The target is an MmcQ/YjbR family DNA-binding protein from Corynebacterium, and the binder is a nanobody of 115 residues.

Target sequence: MMDGSGIYAVARQRAGEMLGSQAQRPFGPDWEVFKVCGKVFLLLTAVTGQEQMIVKADPEDGQALRQQYPFIVPGYHMNKKHWVSVYPHGELQQQLIEELVTDSYRLVVEKLPRAQRPIYPEVLR

Starting nanobody: QVQLVESGGGLVQAGGSLRLSCAASGFTDSDYWLYWYRQAPGKEREWVAAINIEDGKTEYADSVKGRFTISRDNAKNTVYLQMNSLKPEDTAVYYCYVLQDSVYWGQGTQVTVSA

The site on the target combines strand residues, including K39, V40 and L43, with loops that carry F27 and the stretch from Y76 to K81. Numbering runs sequentially along each chain, without an antibody scheme. Every structure and binding effect described here is computed rather than measured. Each variant makes one substitution in the current lead, the best design up to that point.

## D101L

In the nanobody's CDR3 loop, D101 forms a salt bridge with target K39 and a backbone-to-backbone hydrogen bond with target V40. Does D101L weaken or strengthen the predicted grip?

It weakens it greatly, and the variant cannot be placed reliably on the target. A greasy side chain is probably a poor neighbor for the charged lysine.

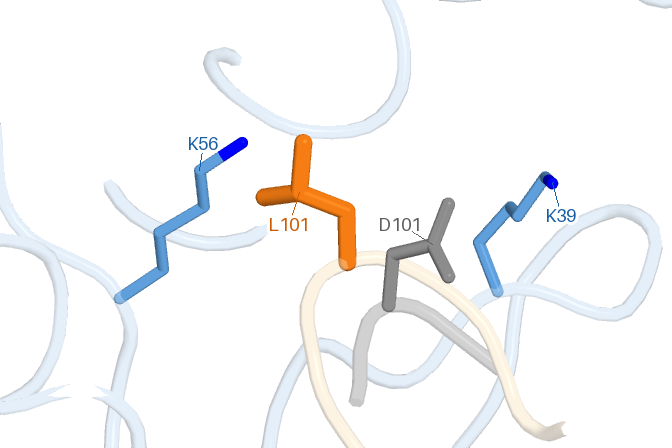
D101L near target K39 and K56, with the old side chain in gray, the new one in orange and target residues in blue. The close-ups each come from a single predicted structure, whose polar contacts are dashed; some don't hold up in repeat predictions, and the text doesn't count them.

## E59Y

E59, in CDR2, hydrogen-bonds to target Y76 and H77. Is the E59Y variant predicted to bind less or more avidly than the current lead?

Far less avidly, with no convincing binding arrangement. Tyrosine can form hydrogen bonds too, but its bulky ring probably cannot put the hydroxyl where glutamate's carboxylate sits.

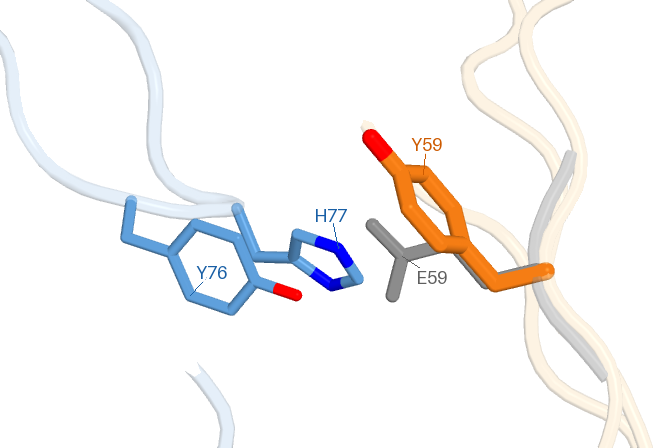
E59Y laid onto the current lead's pose, beside target Y76 and H77.

## L99A

L99, in CDR3, rests against target L43 and M78. Does trimming it with L99A hurt binding?

Yes, predicted binding suffers badly. No dependable complex emerges, but alanine is likely too short to cover this hydrophobic patch.

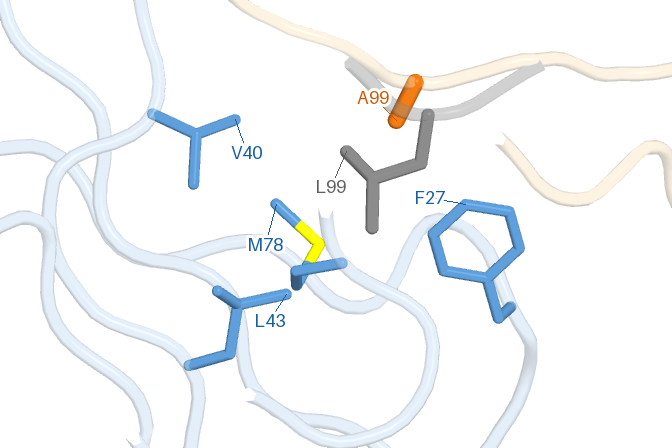
L99A laid onto the current lead's pose, among target F27, V40, L43 and M78.

## Y35Q

Y35, in CDR1, both leans on target H77 and hydrogen-bonds to it. Does Y35Q loosen or tighten the nanobody's hold?

It tightens the predicted hold considerably, and this variant becomes the current lead. Q35 keeps the hydrogen bond while giving up the packing. A slimmer, more flexible polar side chain may meet the histidine more comfortably than a rigid ring does.

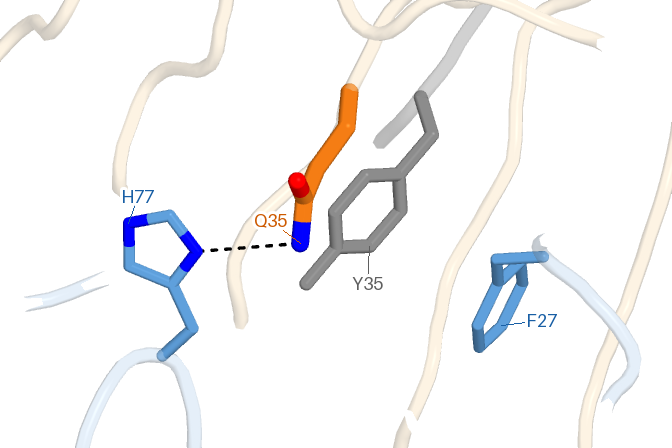
Y35Q with target F27 and H77.

## W33S

Nearby in CDR1, W33 also lies against target H77. Should we expect the W33S variant to bind less or more avidly than the current lead?

Much less avidly, by the prediction. S33 still touches H77, and binder Q35 now packs there too, but binder E59 loses its packing against that histidine. The large tryptophan may help organize this cluster in a way serine cannot.

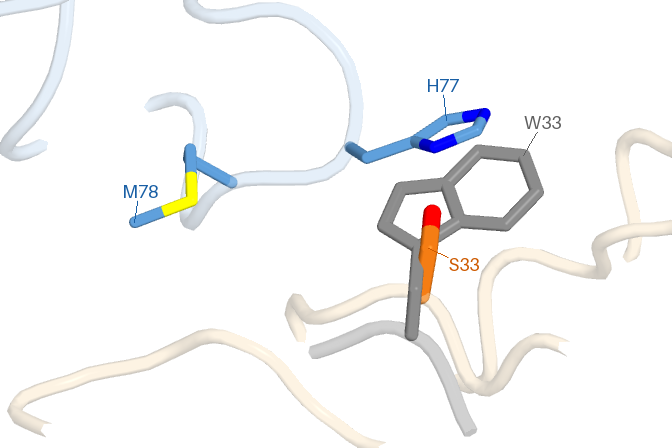
W33S with target H77 and M78.

## D29N

D29, in CDR1, makes a hydrogen bond to target N79. Does removing its charge with D29N hurt binding?

Yes, computed binding gets worse. N29 only grazes N79, and a new contact between binder E44 and target P29 does not make up for it. The two side chains are similar in size, so aspartate's advantage probably lies in its charge and its strength as a hydrogen-bond acceptor.

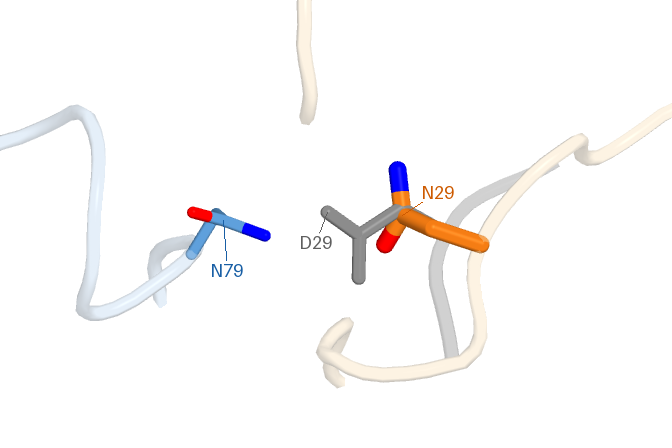
D29N with target N79.

## Y97R

Y97, in CDR3, sits against the ring of target F27. Does Y97R weaken or strengthen the grip?

It strengthens the modelled grip, so Y97R joins Y35Q in the current lead. R97 still contacts F27. Elsewhere, binder L99 trades target L43 for V40, and binder S102 gains a hydrogen bond to target K39. Arginine's flat, positive tip can pair well with an aromatic ring, though the gain could also come from these neighboring adjustments.

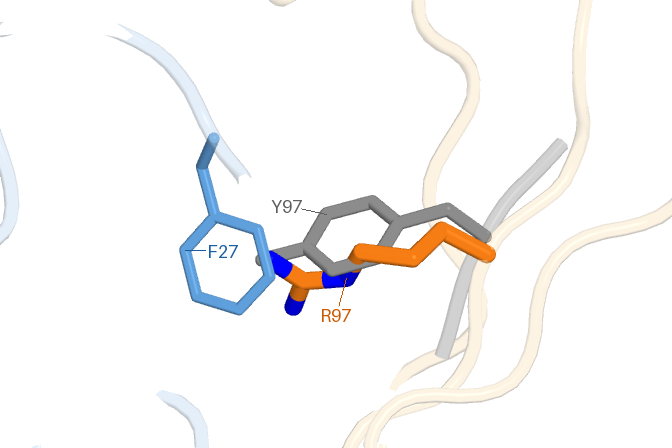
Y97R with target F27.

## E59W

Binder E59 hydrogen-bonds to target Y76 and H77 and also packs against the histidine. Does the E59W variant bind less or more avidly than the current lead?

It is predicted to bind far less avidly, and its position on the target is uncertain. Tryptophan has no oxygen in its side chain to accept those hydrogen bonds, and like tyrosine it may be too bulky here.

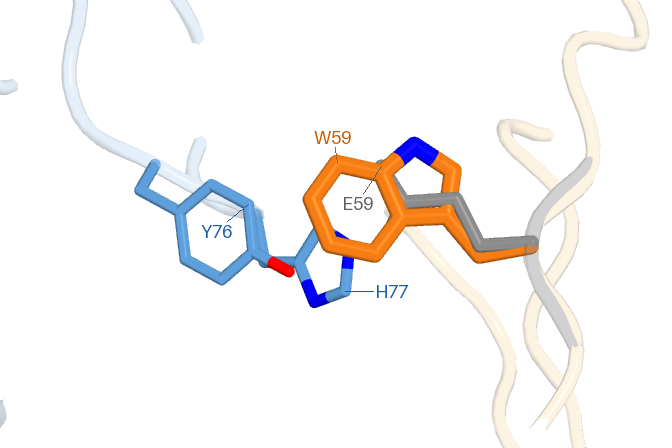
E59W laid onto the current lead's pose, beside target Y76 and H77.

## Q35K

Binder Q35 holds target H77 through a hydrogen bond. Does adding a positive charge with Q35K hurt binding?

No, the predicted effect is essentially neutral, and the current lead keeps glutamine. The lysine both hydrogen-bonds to H77 and packs against it. This position seems to suit a flexible side chain with a polar tip, whether neutral or positive.

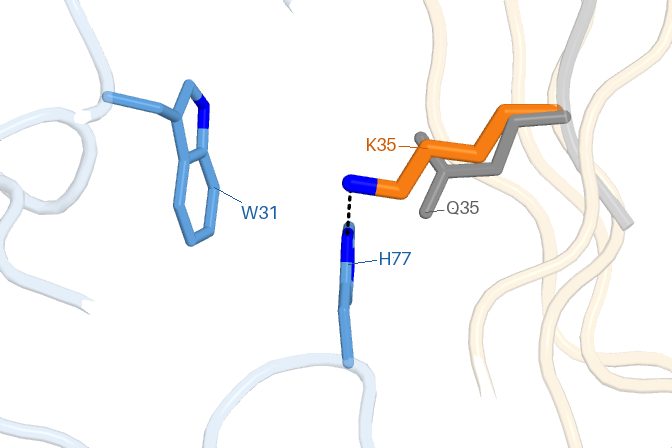
Q35K with target W31 and H77.

## L99M

In the current lead, L99 nestles among target F27, V40 and M78. Does the conservative substitution L99M loosen or tighten the hold?

It loosens the computed hold. M99 keeps F27 and M78 but touches L43 in place of V40, and binder S102 loses its hydrogen bond to target K39. Methionine is suitably hydrophobic, but leucine's compact, branched shape probably fits better.

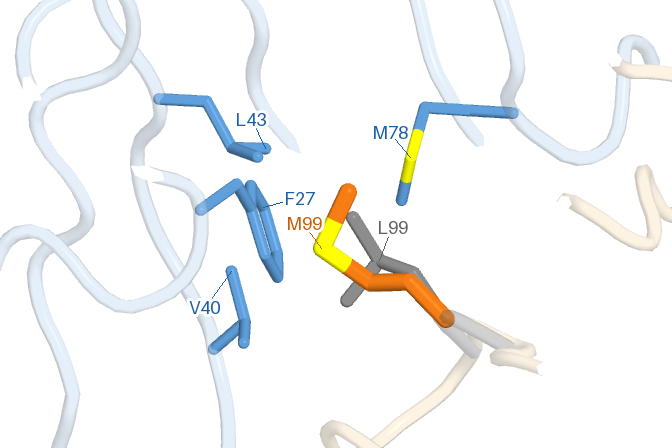
L99M with target F27, V40, L43 and M78.

## L99Y

The target patch under binder L99 includes aromatic F27 alongside V40 and M78. Is the L99Y variant expected to bind less or more avidly than the current lead?

Far less avidly. The modelled complex is too uncertain to read contacts from, but a wide ring with a polar hydroxyl plausibly overfills a space suited to leucine.

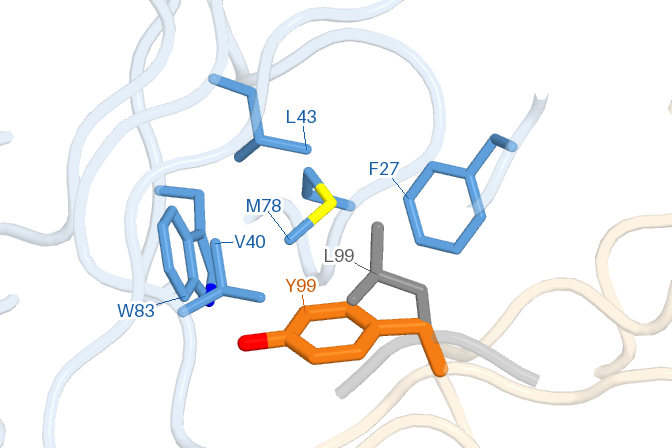
L99Y with target F27, V40, L43, M78 and W83.

## D101G

Binder D101 meets target K39 with packing and a salt bridge, while its backbone bonds to that of target V40. Does removing the side chain with D101G hurt binding?

Yes, predicted binding falls sharply, leaving no trustworthy pose. Glycine could in principle keep the backbone bond, but it offers the lysine no side chain and may make CDR3 too floppy.

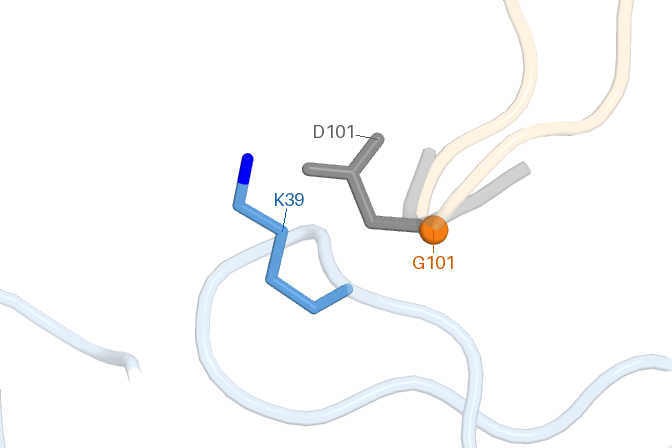
D101G laid onto the current lead's pose, beside target K39.

## E59M

Methionine is roughly as long as binder E59, which hydrogen-bonds to target Y76 and H77. Does E59M weaken or strengthen the grip?

It weakens the predicted grip severely. The nanobody adopts a different pose, with M59 against target P70. Since a slender replacement fares badly just as the aromatic ones do, losing the carboxylate looks like the shared problem.

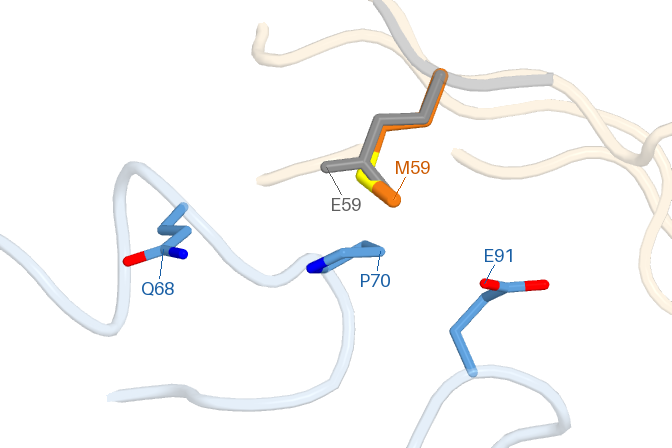
E59M with target Q68, P70 and E91, the current lead laid onto the variant's pose.

## D101T

Binder D101 pairs its negative charge with target K39 and its backbone with target V40. Does the D101T variant bind less or more avidly than the current lead?

About equally avidly in the prediction, so aspartate stays. T101 keeps the backbone bond and the packing on K39, and adds a contact with target V108 and a hydrogen bond to target K56. Meanwhile, binder L99 loses touch with V40, and binder S102 loses its bond to the backbone of target G38. The salt bridge appears replaceable when a small polar side chain finds other partners, which leucine and glycine are poorly equipped to do.

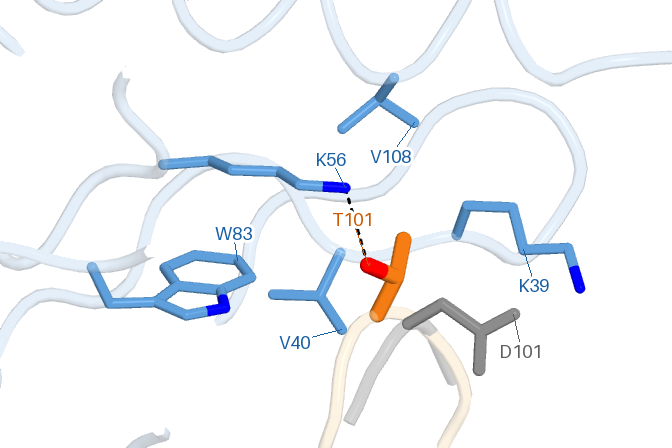
D101T with target K39, V40, K56, W83 and V108.

## W33T

Binder W33 presses against target H77. Does the smaller, branched side chain of W33T hurt binding?

Yes, modelled binding suffers greatly. T33 still touches H77, but binder E59 again stops packing there, while binder Q35 starts to. Farther away, binder L99 shifts from target V40 to L43, and binder D101 loses its packing on target K39. As with serine, a small residue seems unable to support the surrounding interface.

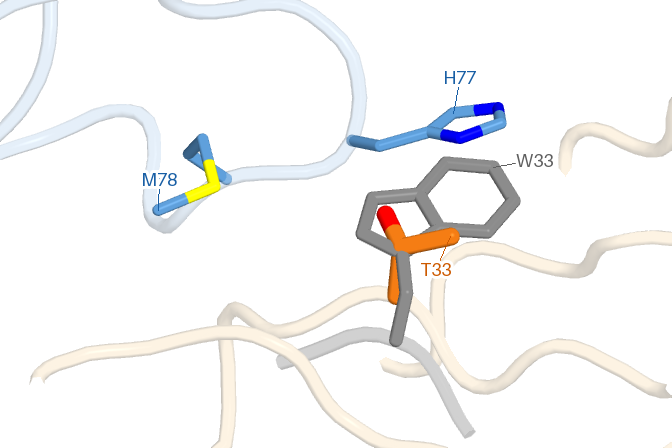
W33T with target H77 and M78.

## Q100V

Q100, in CDR3, only brushes target M78 and W83. Does Q100V loosen or tighten the hold?

It tightens the predicted hold, and the substitution is carried into the current lead. V100 is just as peripheral, although binder D31 gains packing against target K80. The contacts at position 100 do not explain the improvement. One possibility is that valine, which branches close to the backbone, steadies the loop between binder L99 and D101.

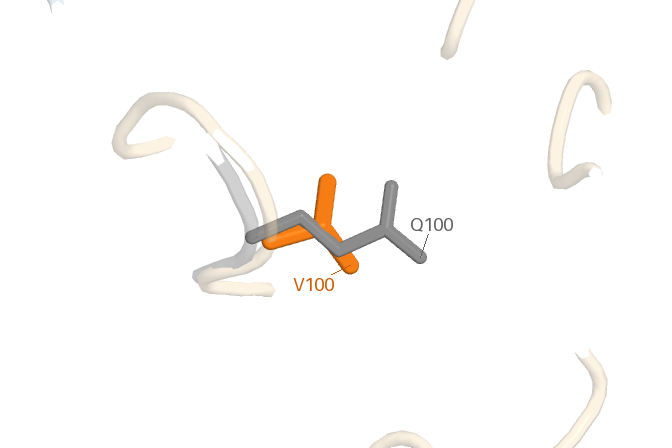
Q100V, with no target residue close enough to be drawn.

## L99R

Next door, binder L99 covers target F27, V40 and M78. Is the L99R variant predicted to bind less or more avidly than the current lead?

Much less avidly, and no credible docked arrangement is found. Burying a long, charged side chain among these hydrophobic residues is probably too costly.

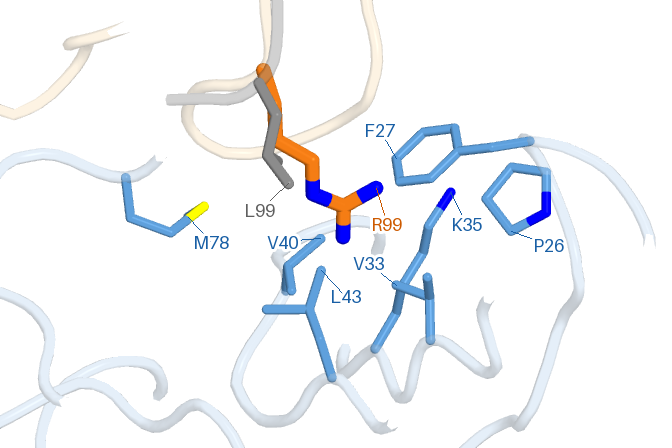
L99R laid onto the current lead's pose, among target residues including F27, V40, L43 and M78.

## V100I

Binder V100 makes only glancing contact with target M78 and W83. Does enlarging it with V100I hurt binding?

No, computed binding is essentially unchanged, and valine is retained. I100 scarcely reaches those residues either. Both side chains branch next to the backbone, which fits the idea that this position acts through loop shape.

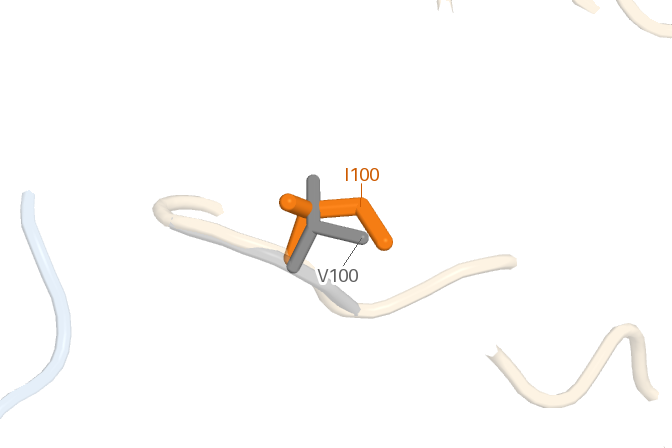
V100I, with no target residue near enough to be shown.

## W33H

Binder W33 offers target H77 a broad aromatic surface. Does W33H, with its smaller ring, weaken or strengthen the grip?

It weakens the predicted grip greatly. H33 packs against H77 and even hydrogen-bonds to its backbone, yet binder E59 loses its packing on H77. That loss accompanies serine and threonine too, suggesting that tryptophan's size matters more than an extra hydrogen bond.

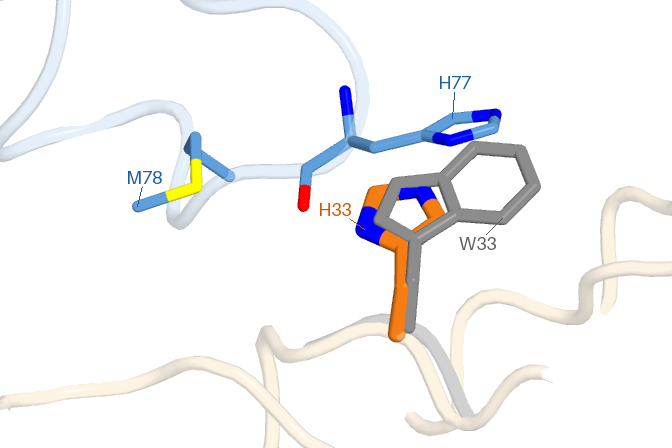
W33H with target H77 and M78.

## What the predictions favor

The best design overall carries Y35Q, Y97R and Q100V. It is predicted to bind far better than the starting nanobody, and its interface is modelled with confidence.

Final nanobody: QVQLVESGGGLVQAGGSLRLSCAASGFTDSDYWLQWYRQAPGKEREWVAAINIEDGKTEYADSVKGRFTISRDNAKNTVYLQMNSLKPEDTAVYYCRVLVDSVYWGQGTQVTVSA

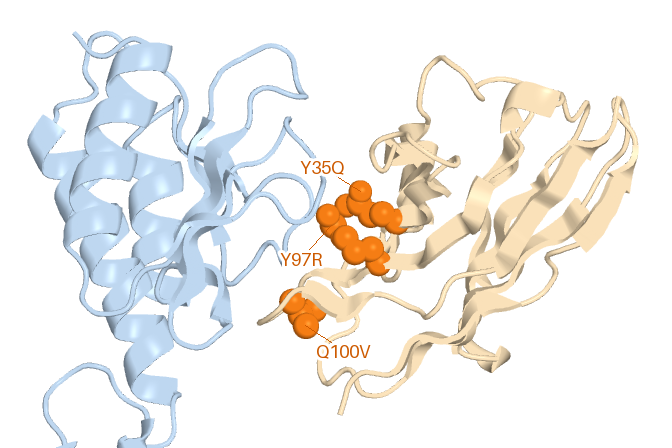
The whole final complex, with the target in pale blue, the binder in pale orange and the side chains from Y35Q, Y97R and Q100V as orange spheres.

Around target H77, the predictions favor a large aromatic at binder position 33, a flexible hydrogen-bonding residue such as glutamine or lysine at 35, and glutamate at 59, which also reaches target Y76. Farther along that target loop, N79 is better served by aspartate than asparagine at binder position 29. Binder D31 adds a salt bridge to target K80, though no variant tests its importance.

On the hydrophobic patch formed by target F27, V40 and M78, the favored binder residues are leucine at 99 and, beside F27, arginine at 97. Position 100 does well with valine or isoleucine despite hardly meeting the target. Position 101 calls for a small polar residue, aspartate or threonine, that lies against target K39 and keeps the backbone bond to target V40.

The changes to avoid, on these predictions, are shrinking binder W33, replacing E59 with an aromatic or hydrophobic residue, and putting leucine or glycine at 101. At 99, small, aromatic and positively charged replacements all carry a heavy predicted cost, and even methionine falls short of leucine.